# Editing a nanobody against an Albimonas PA14 domain protein

The surface this nanobody covered, on a PA14 domain-containing protein from Albimonas, was mostly loop, rich in acidic side chains and set around a tryptophan. A structure prediction model produced every structure and binding outcome here; nothing was measured.

The target: MRRQVAAALLALGAVWASGAWTEAAAEVLTRADPQPEGLKPGLEVRYVYPPDVRFLNQIDGLKGNAQLGEPLVGFDYPDTAPGQKALTSQAAEKVAAYIKGYIHFEKAGKWKVRLQSNDGVRLHIGGVNVYEHDGRHGCMTMGWKDEYEVPEPGWYELEATWFQRLSTSCLLMEWAGPGEDFDWTPNEAFGH

The starting nanobody: QVQLQESGGGLVQPGGSLTLSCAASGYDFDLYTTGWFRQAPGKENEGVAAISRSGKSTTYADSVKGRFTISRDNAKDTVYLRMNSLKPEDTAIYYCASWRGARFTKGGYAYWGQGTQVTVSS

The two are predicted to dock like this:
Amino acid sequence: MRRQVAAALLALGAVWASGAWTEAAAEVLTRADPQPEGLKPGLEVRYVYPPDVRFLNQIDGLKGNAQLGEPLVGFDYPDTAPGQKALTSQAAEKVAAYIKGYIHFEKAGKWKVRLQSNDGVRLHIGGVNVYEHDGRHGCMTMGWKDEYEVPEPGWYELEATWFQRLSTSCLLMEWAGPGEDFDWTPNEAFGH
Amino acid sequence: QVQLQESGGGLVQPGGSLTLSCAASGYDFDLYTTGWFRQAPGKENEGVAAISRSGKSTTYADSVKGRFTISRDNAKDTVYLRMNSLKPEDTAIYYCASWRGARFTKGGYAYWGQGTQVTVSS
Repeated sequence: MRRQVAAALLALGAVWASGAWTEAAAEVLTRADPQPEGLKPGLEVRYVYPPDVRFLNQIDGLKGNAQLGEPLVGFDYPDTAPGQKALTSQAAEKVAAYIKGYIHFEKAGKWKVRLQSNDGVRLHIGGVNVYEHDGRHGCMTMGWKDEYEVPEPGWYELEATWFQRLSTSCLLMEWAGPGEDFDWTPNEAFGH
Repeated sequence: QVQLQESGGGLVQPGGSLTLSCAASGYDFDLYTTGWFRQAPGKENEGVAAISRSGKSTTYADSVKGRFTISRDNAKDTVYLRMNSLKPEDTAIYYCASWRGARFTKGGYAYWGQGTQVTVSS
């Protein structure tokens, strides 16, 4: 059909047919299939205690040596005081953690996520690297990396790798649902 | 200088209503979870209500659900607790607190107010 298109109709319509909206094509998170049932609250965590970690790639090969710790309540560990144990680990310093479980999104659409971390962290949700802030740094965020499409409500697999070297530590998560401002990710959003 | 200042407490009869306010200053209020805690004579401090940074999520203790409403106004750096259908067991000192992170943390890294007394008696 022609074509009868656009010109006559579109005193303006033709303009917004040009792909401005395609720049919103977010990478799509993979929903867990099957959806898990009977999850315990929180996230599974495993620890190693290497003496000199400054970057995440230094601990990627240590995961097989990691020992199960008490579950995390979520990403809800604000700055420690010196001497306070990191996360649920047995040490205040020189701690690396491998975290896994699930995160629940209550609605479909474009979501933003970010972490506040001390020191470095990498986060995958639904098979996608959604946040990374490597190296040593204080409890801070790099902001959000991108928007990610959550195609359906439900549980999405979550994996994170985190380390801390000296003095203090933190690990917190923020999220923003479609059209929403950032908020702390509630602990009830996590399961394992 | 971080400050949380509660107001609106007082004496009220059973079944009455009060609205507490907590004015915050000296920190970036929008980045904090804020909530109300209370301590009755001879009891431990307990969480009453909390509201997320954006105001989109709220949590209530079972003992106050349906009677109390928490809200916040980030433009005024203020959180409110509207208390209806007050009972004698609601008598306590009410504190507001702000913290980073989602969960209530008793005595952790929270900023605390000085408290305001609420007394429910005839």

Numbering ran sequentially along each chain, without an antibody scheme. At the start, the binder's CDR2 loop met the target's Asp183, while CDR3 reached its Asp76, Asp79 and Trp184. Each mutant was built from the running best and compared with it.

## Proline in place of Gly108

This CDR3 edit was predicted to boost binding. Glycine had made no lasting contact, and proline only grazed the target's Gln84. However, the binder's Arg100 gained a salt bridge to target Asp79 and contact with Leu172, so proline may have helped by stiffening the loop. The mutant became the running best.

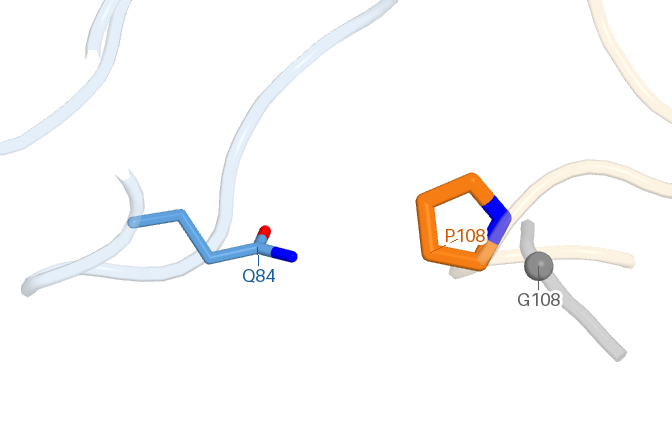
Proline in place of Gly108 near target Gln84, with the old side chain gray, the new one orange and target residues blue. The close-ups each come from a single predicted structure, whose polar contacts are dashed; a bond that most other predictions lack is treated as absent in the text.

## Aspartate in place of Leu31, arginine of Tyr32, aspartate of Ser54, glycine of Ala102

Together these were expected to hurt badly, and no reliable complex emerged. The binder's Ser54 had hydrogen-bonded to target Asp183, so an aspartate there may have been repelled, though any of the edits could have contributed.

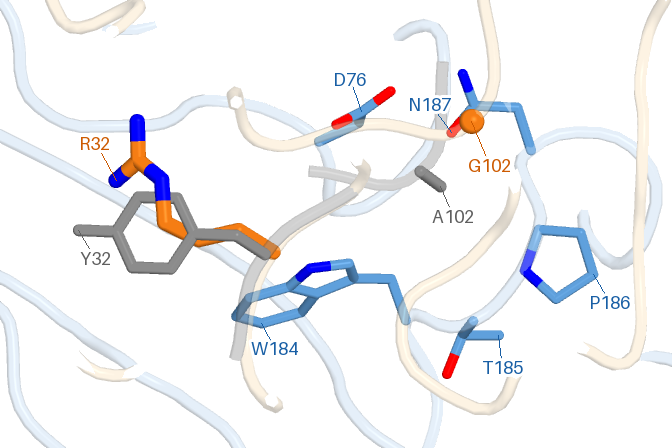
Glycine at 102 and arginine at 32, overlaid on the earlier pose near target Asp76 and Trp184.

## Serine in place of Arg53, alanine of Ser54, arginine of Ser57, glutamate of Tyr109

This combination was predicted to be advantageous, and it was carried forward. In CDR2, Arg53 had formed a salt bridge with the target's Glu174 but sat near its positive Arg114. Serine gave up both and hydrogen-bonded to target Asp183. Ala54 kept a backbone bond to that aspartate, and the backbones of binder Gly55 and Lys56 joined in, suggesting a loop closing neatly around it.

The new Arg57 rested against target Pro186, Glu109 lay against target Pro78, and binder Thr33 gained a hydrogen bond to target Trp184. No single edit could be credited.

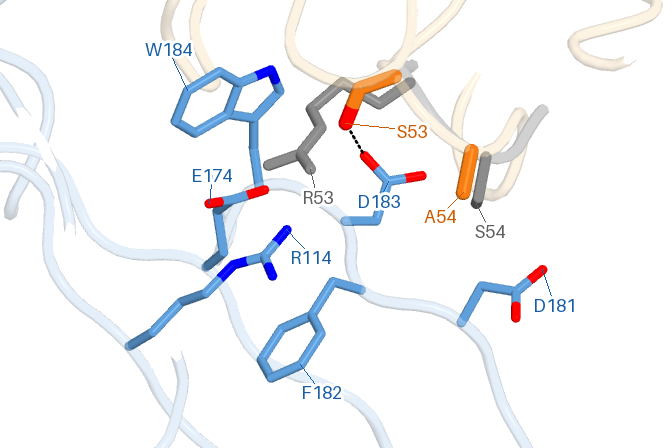
Serine at 53 and alanine at 54 among target Arg114, Glu174, Asp183 and Trp184.

## Arginine in place of Ala54, aspartate of Arg57, lysine of Ala102, glutamine of Pro108

Predicted binding fell sharply, leaving the binder's placement uncertain. Both alanines had lain close against the target, at its Asp183 and Asp76. Long side chains may not have fitted there, even with complementary charge.

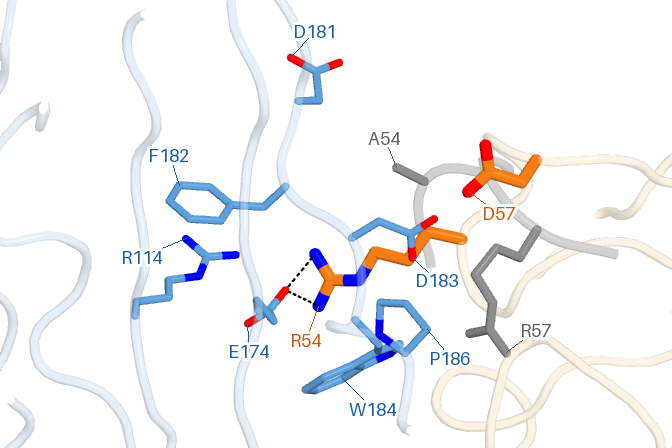
Arginine at 54 and aspartate at 57 near target Asp183 and Pro186.

## Valine in place of Leu31, isoleucine of Gly55, tyrosine of Gly101, lysine of Pro108

This mutant was predicted to be severely damaging and had no dependable docking. The binder's Gly55 and Gly101 had made backbone hydrogen bonds to target Asp183 and Trp184, respectively. Bulky replacements plausibly crowded those close approaches.

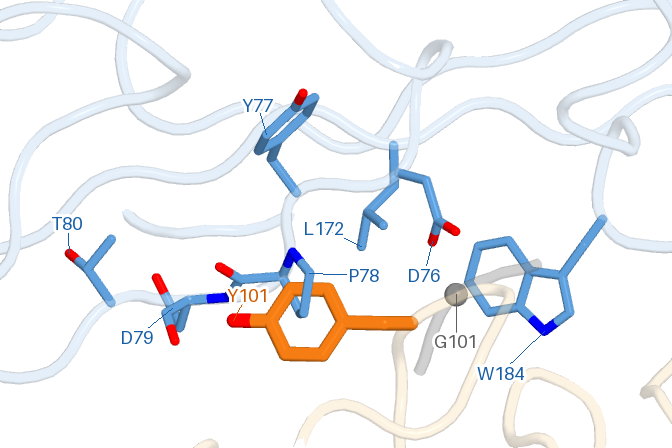
Tyrosine at 101, overlaid on the earlier pose near target Asp76, Leu172 and Trp184.

## Glutamate in place of Thr33, arginine of Lys56, tyrosine of Arg57, histidine of Arg100

These edits were expected to hurt greatly, and the model settled on no clear arrangement. The binder's Thr33 and Arg100 had both touched target Trp184. Histidine probably lacked arginine's reach, while glutamate brought negative charge toward an acidic surface.

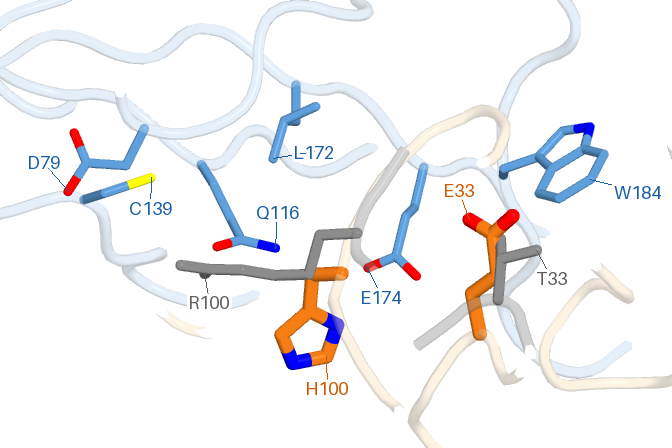
Histidine at 100 and glutamate at 33 near target Asp79, Gln116 and Trp184.

## Proline in place of Thr33, glutamate of Ser53, valine of Arg103, tyrosine of Glu109

A steep loss of binding was predicted, with no trustworthy complex. Valine could not reproduce Arg103's salt bridge to target Asp76, and glutamate put an acid where serine had bonded to target Asp183. Either might have mattered.

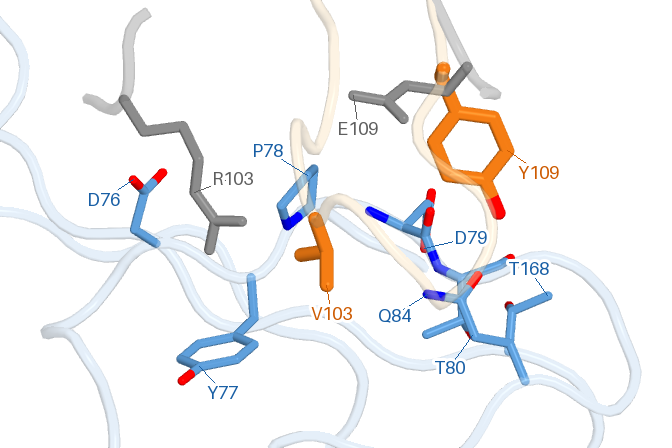
Valine at 103 and tyrosine at 109, overlaid on the earlier pose near target Asp76 and Pro78.

## Isoleucine in place of Leu31, aspartate of Tyr32, aspartate of Ser52, proline of Gly101

The set was predicted to diminish binding greatly, and the interface went unresolved. Aspartate at 52 likely opposed target Asp183, serine's former partner, while proline removed the backbone NH at 101, where glycine had bonded to target Trp184.

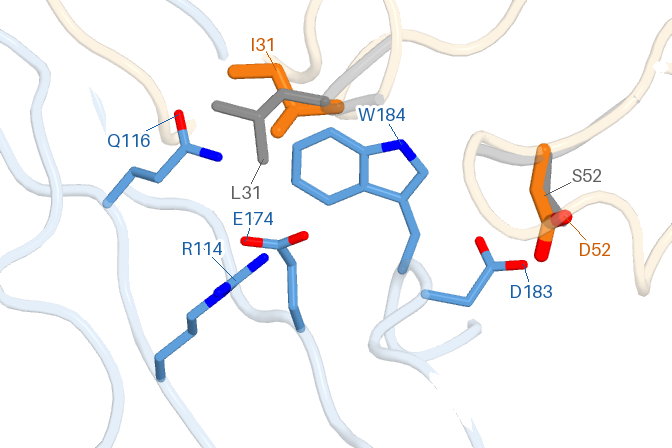
Isoleucine at 31 and aspartate at 52, overlaid on the earlier pose near target Arg114 and Asp183.

## Asparagine in place of Arg100

This lone CDR3 edit was predicted to be highly damaging. Arginine had made a salt bridge to the target's Asp79, a hydrogen bond to its Gln116, and contacts with its Leu172 and Trp184. The shorter, neutral asparagine kept only the tryptophan, and binder Thr33 lost its hydrogen bond as well. The position apparently needed arginine's length, charge or both.

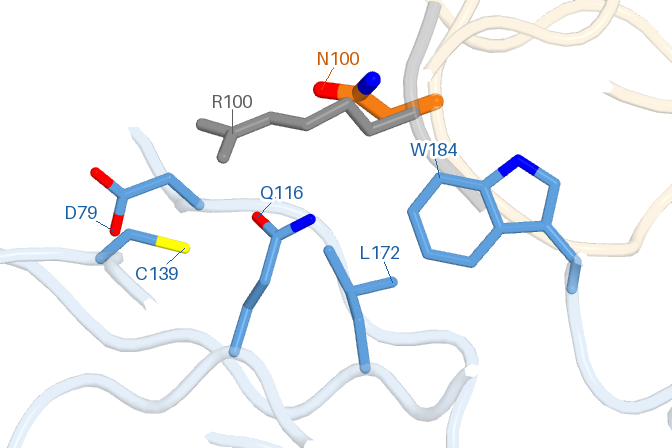
Asparagine at 100 near target Asp79, Gln116, Leu172 and Trp184.

## Proline in place of Arg103

On its own, this edit was expected to hurt severely, leaving no credible binding mode. Arginine had held target Asp76 through a salt bridge and hydrogen bonds involving both backbones. Proline offered neither charge nor a backbone NH, and may also have bent CDR3.

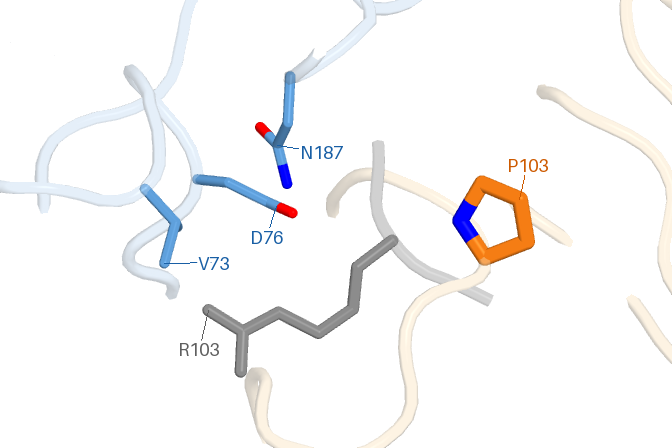
Proline at 103, overlaid on the earlier pose near target Val73, Asp76 and Asn187.

## Arginine in place of Leu31, valine of Thr33, glycine of Ser52, arginine of Ser53

The prediction was for much weaker binding, with no firm placement. The edits removed hydroxyls from three positions that had hydrogen-bonded to the target's Asp183 or Trp184. Both arginines could also have been repelled by its Arg114.

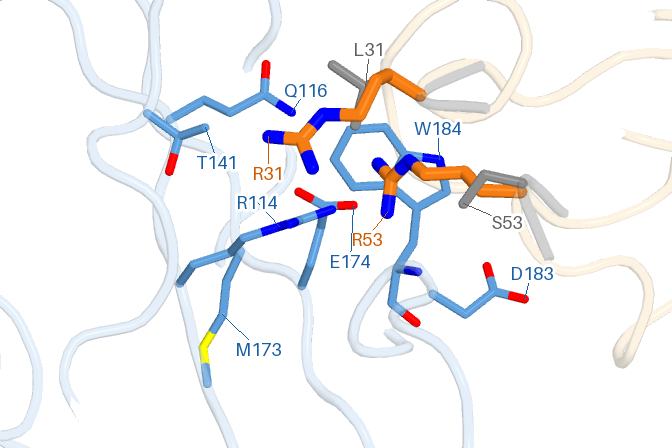
Arginines at 53 and 31, overlaid on the earlier pose near target Arg114, Glu174 and Asp183.

## Phenylalanine in place of Leu31, asparagine of Ala102, valine of Thr105, asparagine of Ala110

These edits were expected to help, and the mutant became the running best. In CDR1, leucine had only brushed the target, whereas phenylalanine lay against its Arg114, a partner that suits aromatic rings. In CDR3, Asn102 kept alanine's backbone bond to target Asp76 and added hydrogen bonds to target Asn187 and the Thr185 backbone.

Val105 found a nonpolar partner in target Pro78, while Asn110 made no steady contact. Binder Pro108 settled against target Thr80 and Ala81, although Gly101 lost its bond to target Trp184. The credit belonged to the group.

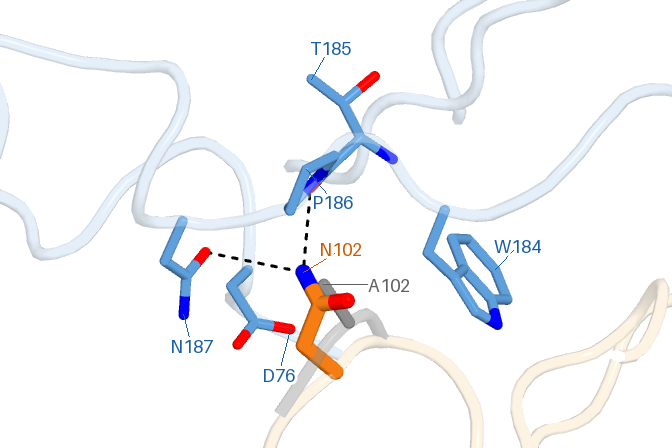
Asparagine at 102 beside target Asp76, Thr185 and Asn187.

## Leucine in place of Phe31, arginine of Ser53, glycine of Pro108, tyrosine of Glu109

Restoring these starting residues was predicted to diminish binding sharply. Leucine lost the ring's contact with target Arg114, and positions 108 and 109 lost their hold. Arg53 regained target Glu174 but again approached target Arg114, while binder Gly55 and Lys56 let go of target Asp183. One recovered salt bridge seemingly could not offset all this.

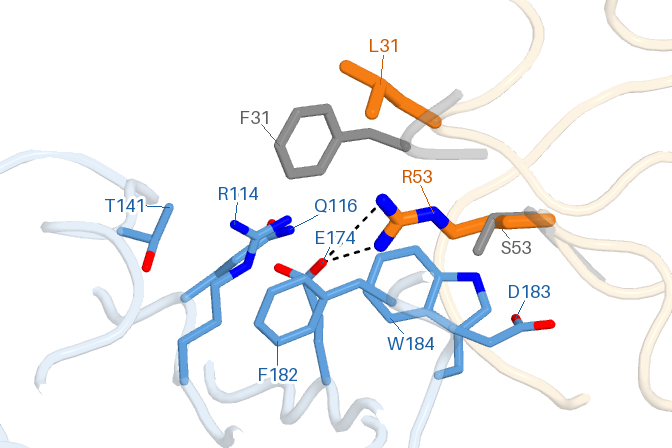
Arginine at 53 and leucine at 31 near target Arg114, Glu174 and Asp183.

## Leucine in place of Phe31, serine of Arg57, threonine of Pro108, asparagine of Glu109

This mutant was expected to hurt binding. Serine lost Arg57's contact with target Pro186 and the salt bridge it had by then formed with target Glu188. Leucine merely skimmed target Arg114, and Thr108 shifted to target Pro78. Asparagine removed a like-charge pairing with target Asp79, apparently too little compensation.

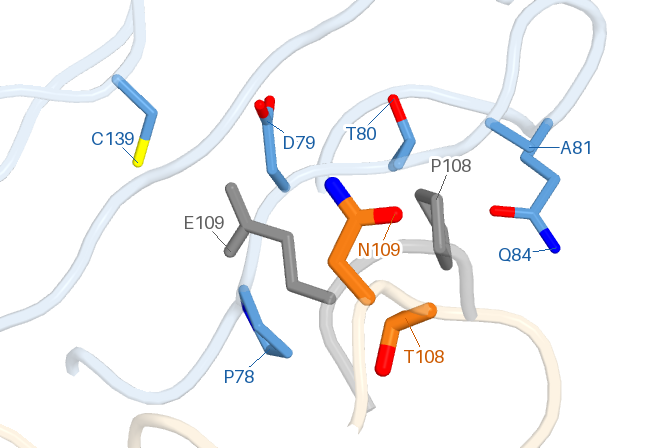
Threonine at 108 and asparagine at 109 near target Pro78, Asp79 and Thr80.

## Phenylalanine in place of Tyr32, serine of Arg57, asparagine of Arg103, methionine of Pro108

The combination was predicted to be very damaging. Position 32 stayed marginal, and methionine still touched target Pro78 and Thr80. The likelier cause was losing both arginines, and with them the salt bridges to target Glu188 and Asp76. Binder Asn102 also lost its bond to target Asn187.

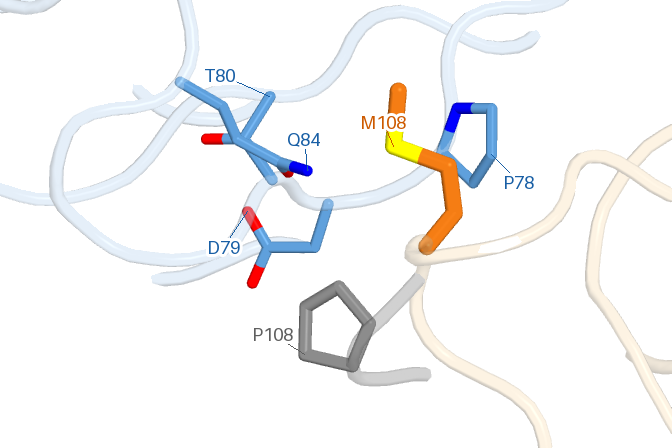
Methionine at 108 near target Pro78 and Thr80, with the old binder overlaid on the new pose.

## Leucine in place of Phe31, threonine of Asn102, proline of Lys106, valine of Pro108

These edits were predicted to diminish binding. Threonine bonded to the target's Asp76 and Asn187 but not its Thr185. Leucine loosened contact with target Arg114, valine moved to target Pro78, and Pro106 sat clear of the interface. Binder Arg100 and Gly101 gained hydrogen bonds while Arg103 lost one, so the contacts explained the result only partly.

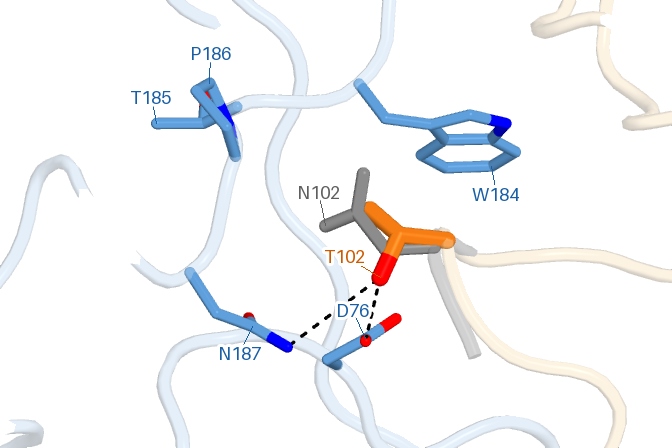
Threonine at 102 near target Asp76, Trp184 and Asn187.

## Aspartate in place of Ser52, glutamate of Lys56, asparagine of Gly101, aspartate of Glu109

A large drop in binding was predicted, and no convincing complex formed. The binder's Lys56 had paired with target Glu180, and Ser52 with target Asp183. Acids at both positions probably turned attraction into repulsion.

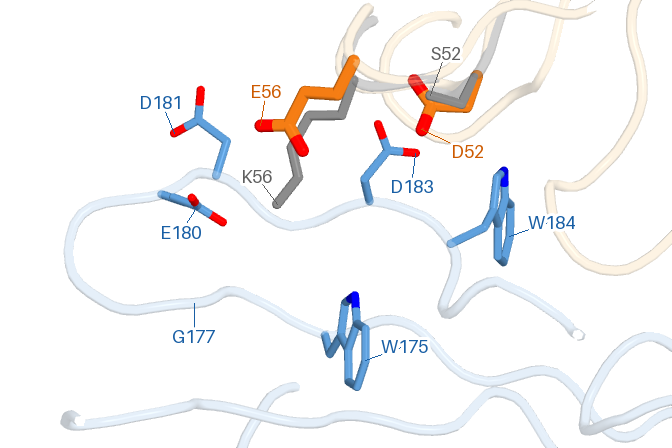
Glutamate at 56 and aspartate at 52, overlaid on the earlier pose near target Glu180 and Asp183.

## Leucine in place of Ser53, lysine of Gly55, serine of Gly101, phenylalanine of Glu109

This mutant was expected to hurt considerably. Ser101 gained hydrogen bonds to target Asp76 and Trp184, but Leu53 and Lys55 each gave up one to target Asp183, and phenylalanine found no partner. The binder's Arg57, Arg100 and Arg103 also shed contacts, suggesting that a bulkier CDR2 had disturbed the wider fit.

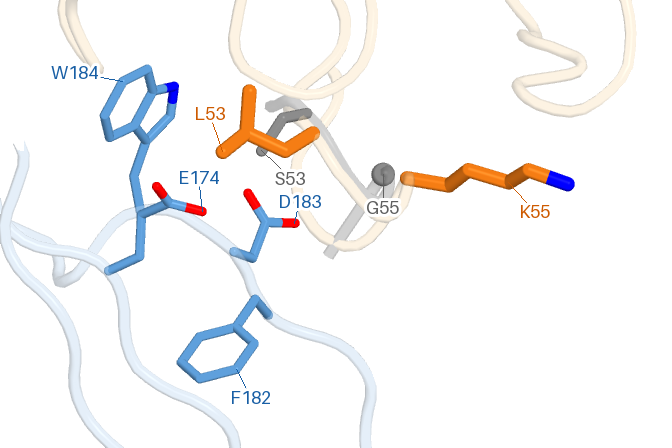
Leucine at 53 and lysine at 55 near target Glu174, Asp183 and Trp184.

## What the target wanted

The overall best was the mutant that introduced Phe31, Asn102, Val105 and Asn110, retaining Ser53, Ala54, Arg57, Pro108 and Glu109 from earlier edits. It was predicted to bind far better than the start, with a confidently modelled interface.

Its sequence: QVQLQESGGGLVQPGGSLTLSCAASGYDFDFYTTGWFRQAPGKENEGVAAISSAGKRTTYADSVKGRFTISRDNAKDTVYLRMNSLKPEDTAIYYCASWRGNRFVKGPENYWGQGTQVTVSS

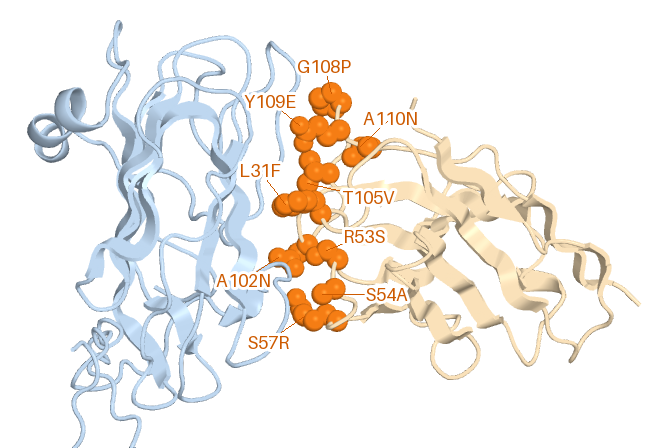
The final complex, with the target pale blue, the binder pale orange and side chains that differ from the start as orange spheres.

The predictions favored arginine at binder positions 100 and 103, the first reaching the target's Gln116, Leu172 and Trp184, the second gripping its Asp76. Proline at 108 was also supported by an isolated edit.

On evidence from combined edits, they favored small residues at binder positions 52 to 55 around target Asp183, followed by positive side chains at 56 and 57 for target Glu180 and Glu188. They also favored an aromatic ring at 31 against target Arg114, threonine at 33 for target Trp184, a compact hydrogen-bonding residue at 102 near target Asn187, and a small nonpolar one at 105 against target Pro78.

The changes to avoid, by these predictions, were replacing either CDR3 arginine, putting acids in CDR2, adding bulk at binder positions 53 to 55 or 101, and placing positive charge beside the target's Arg114.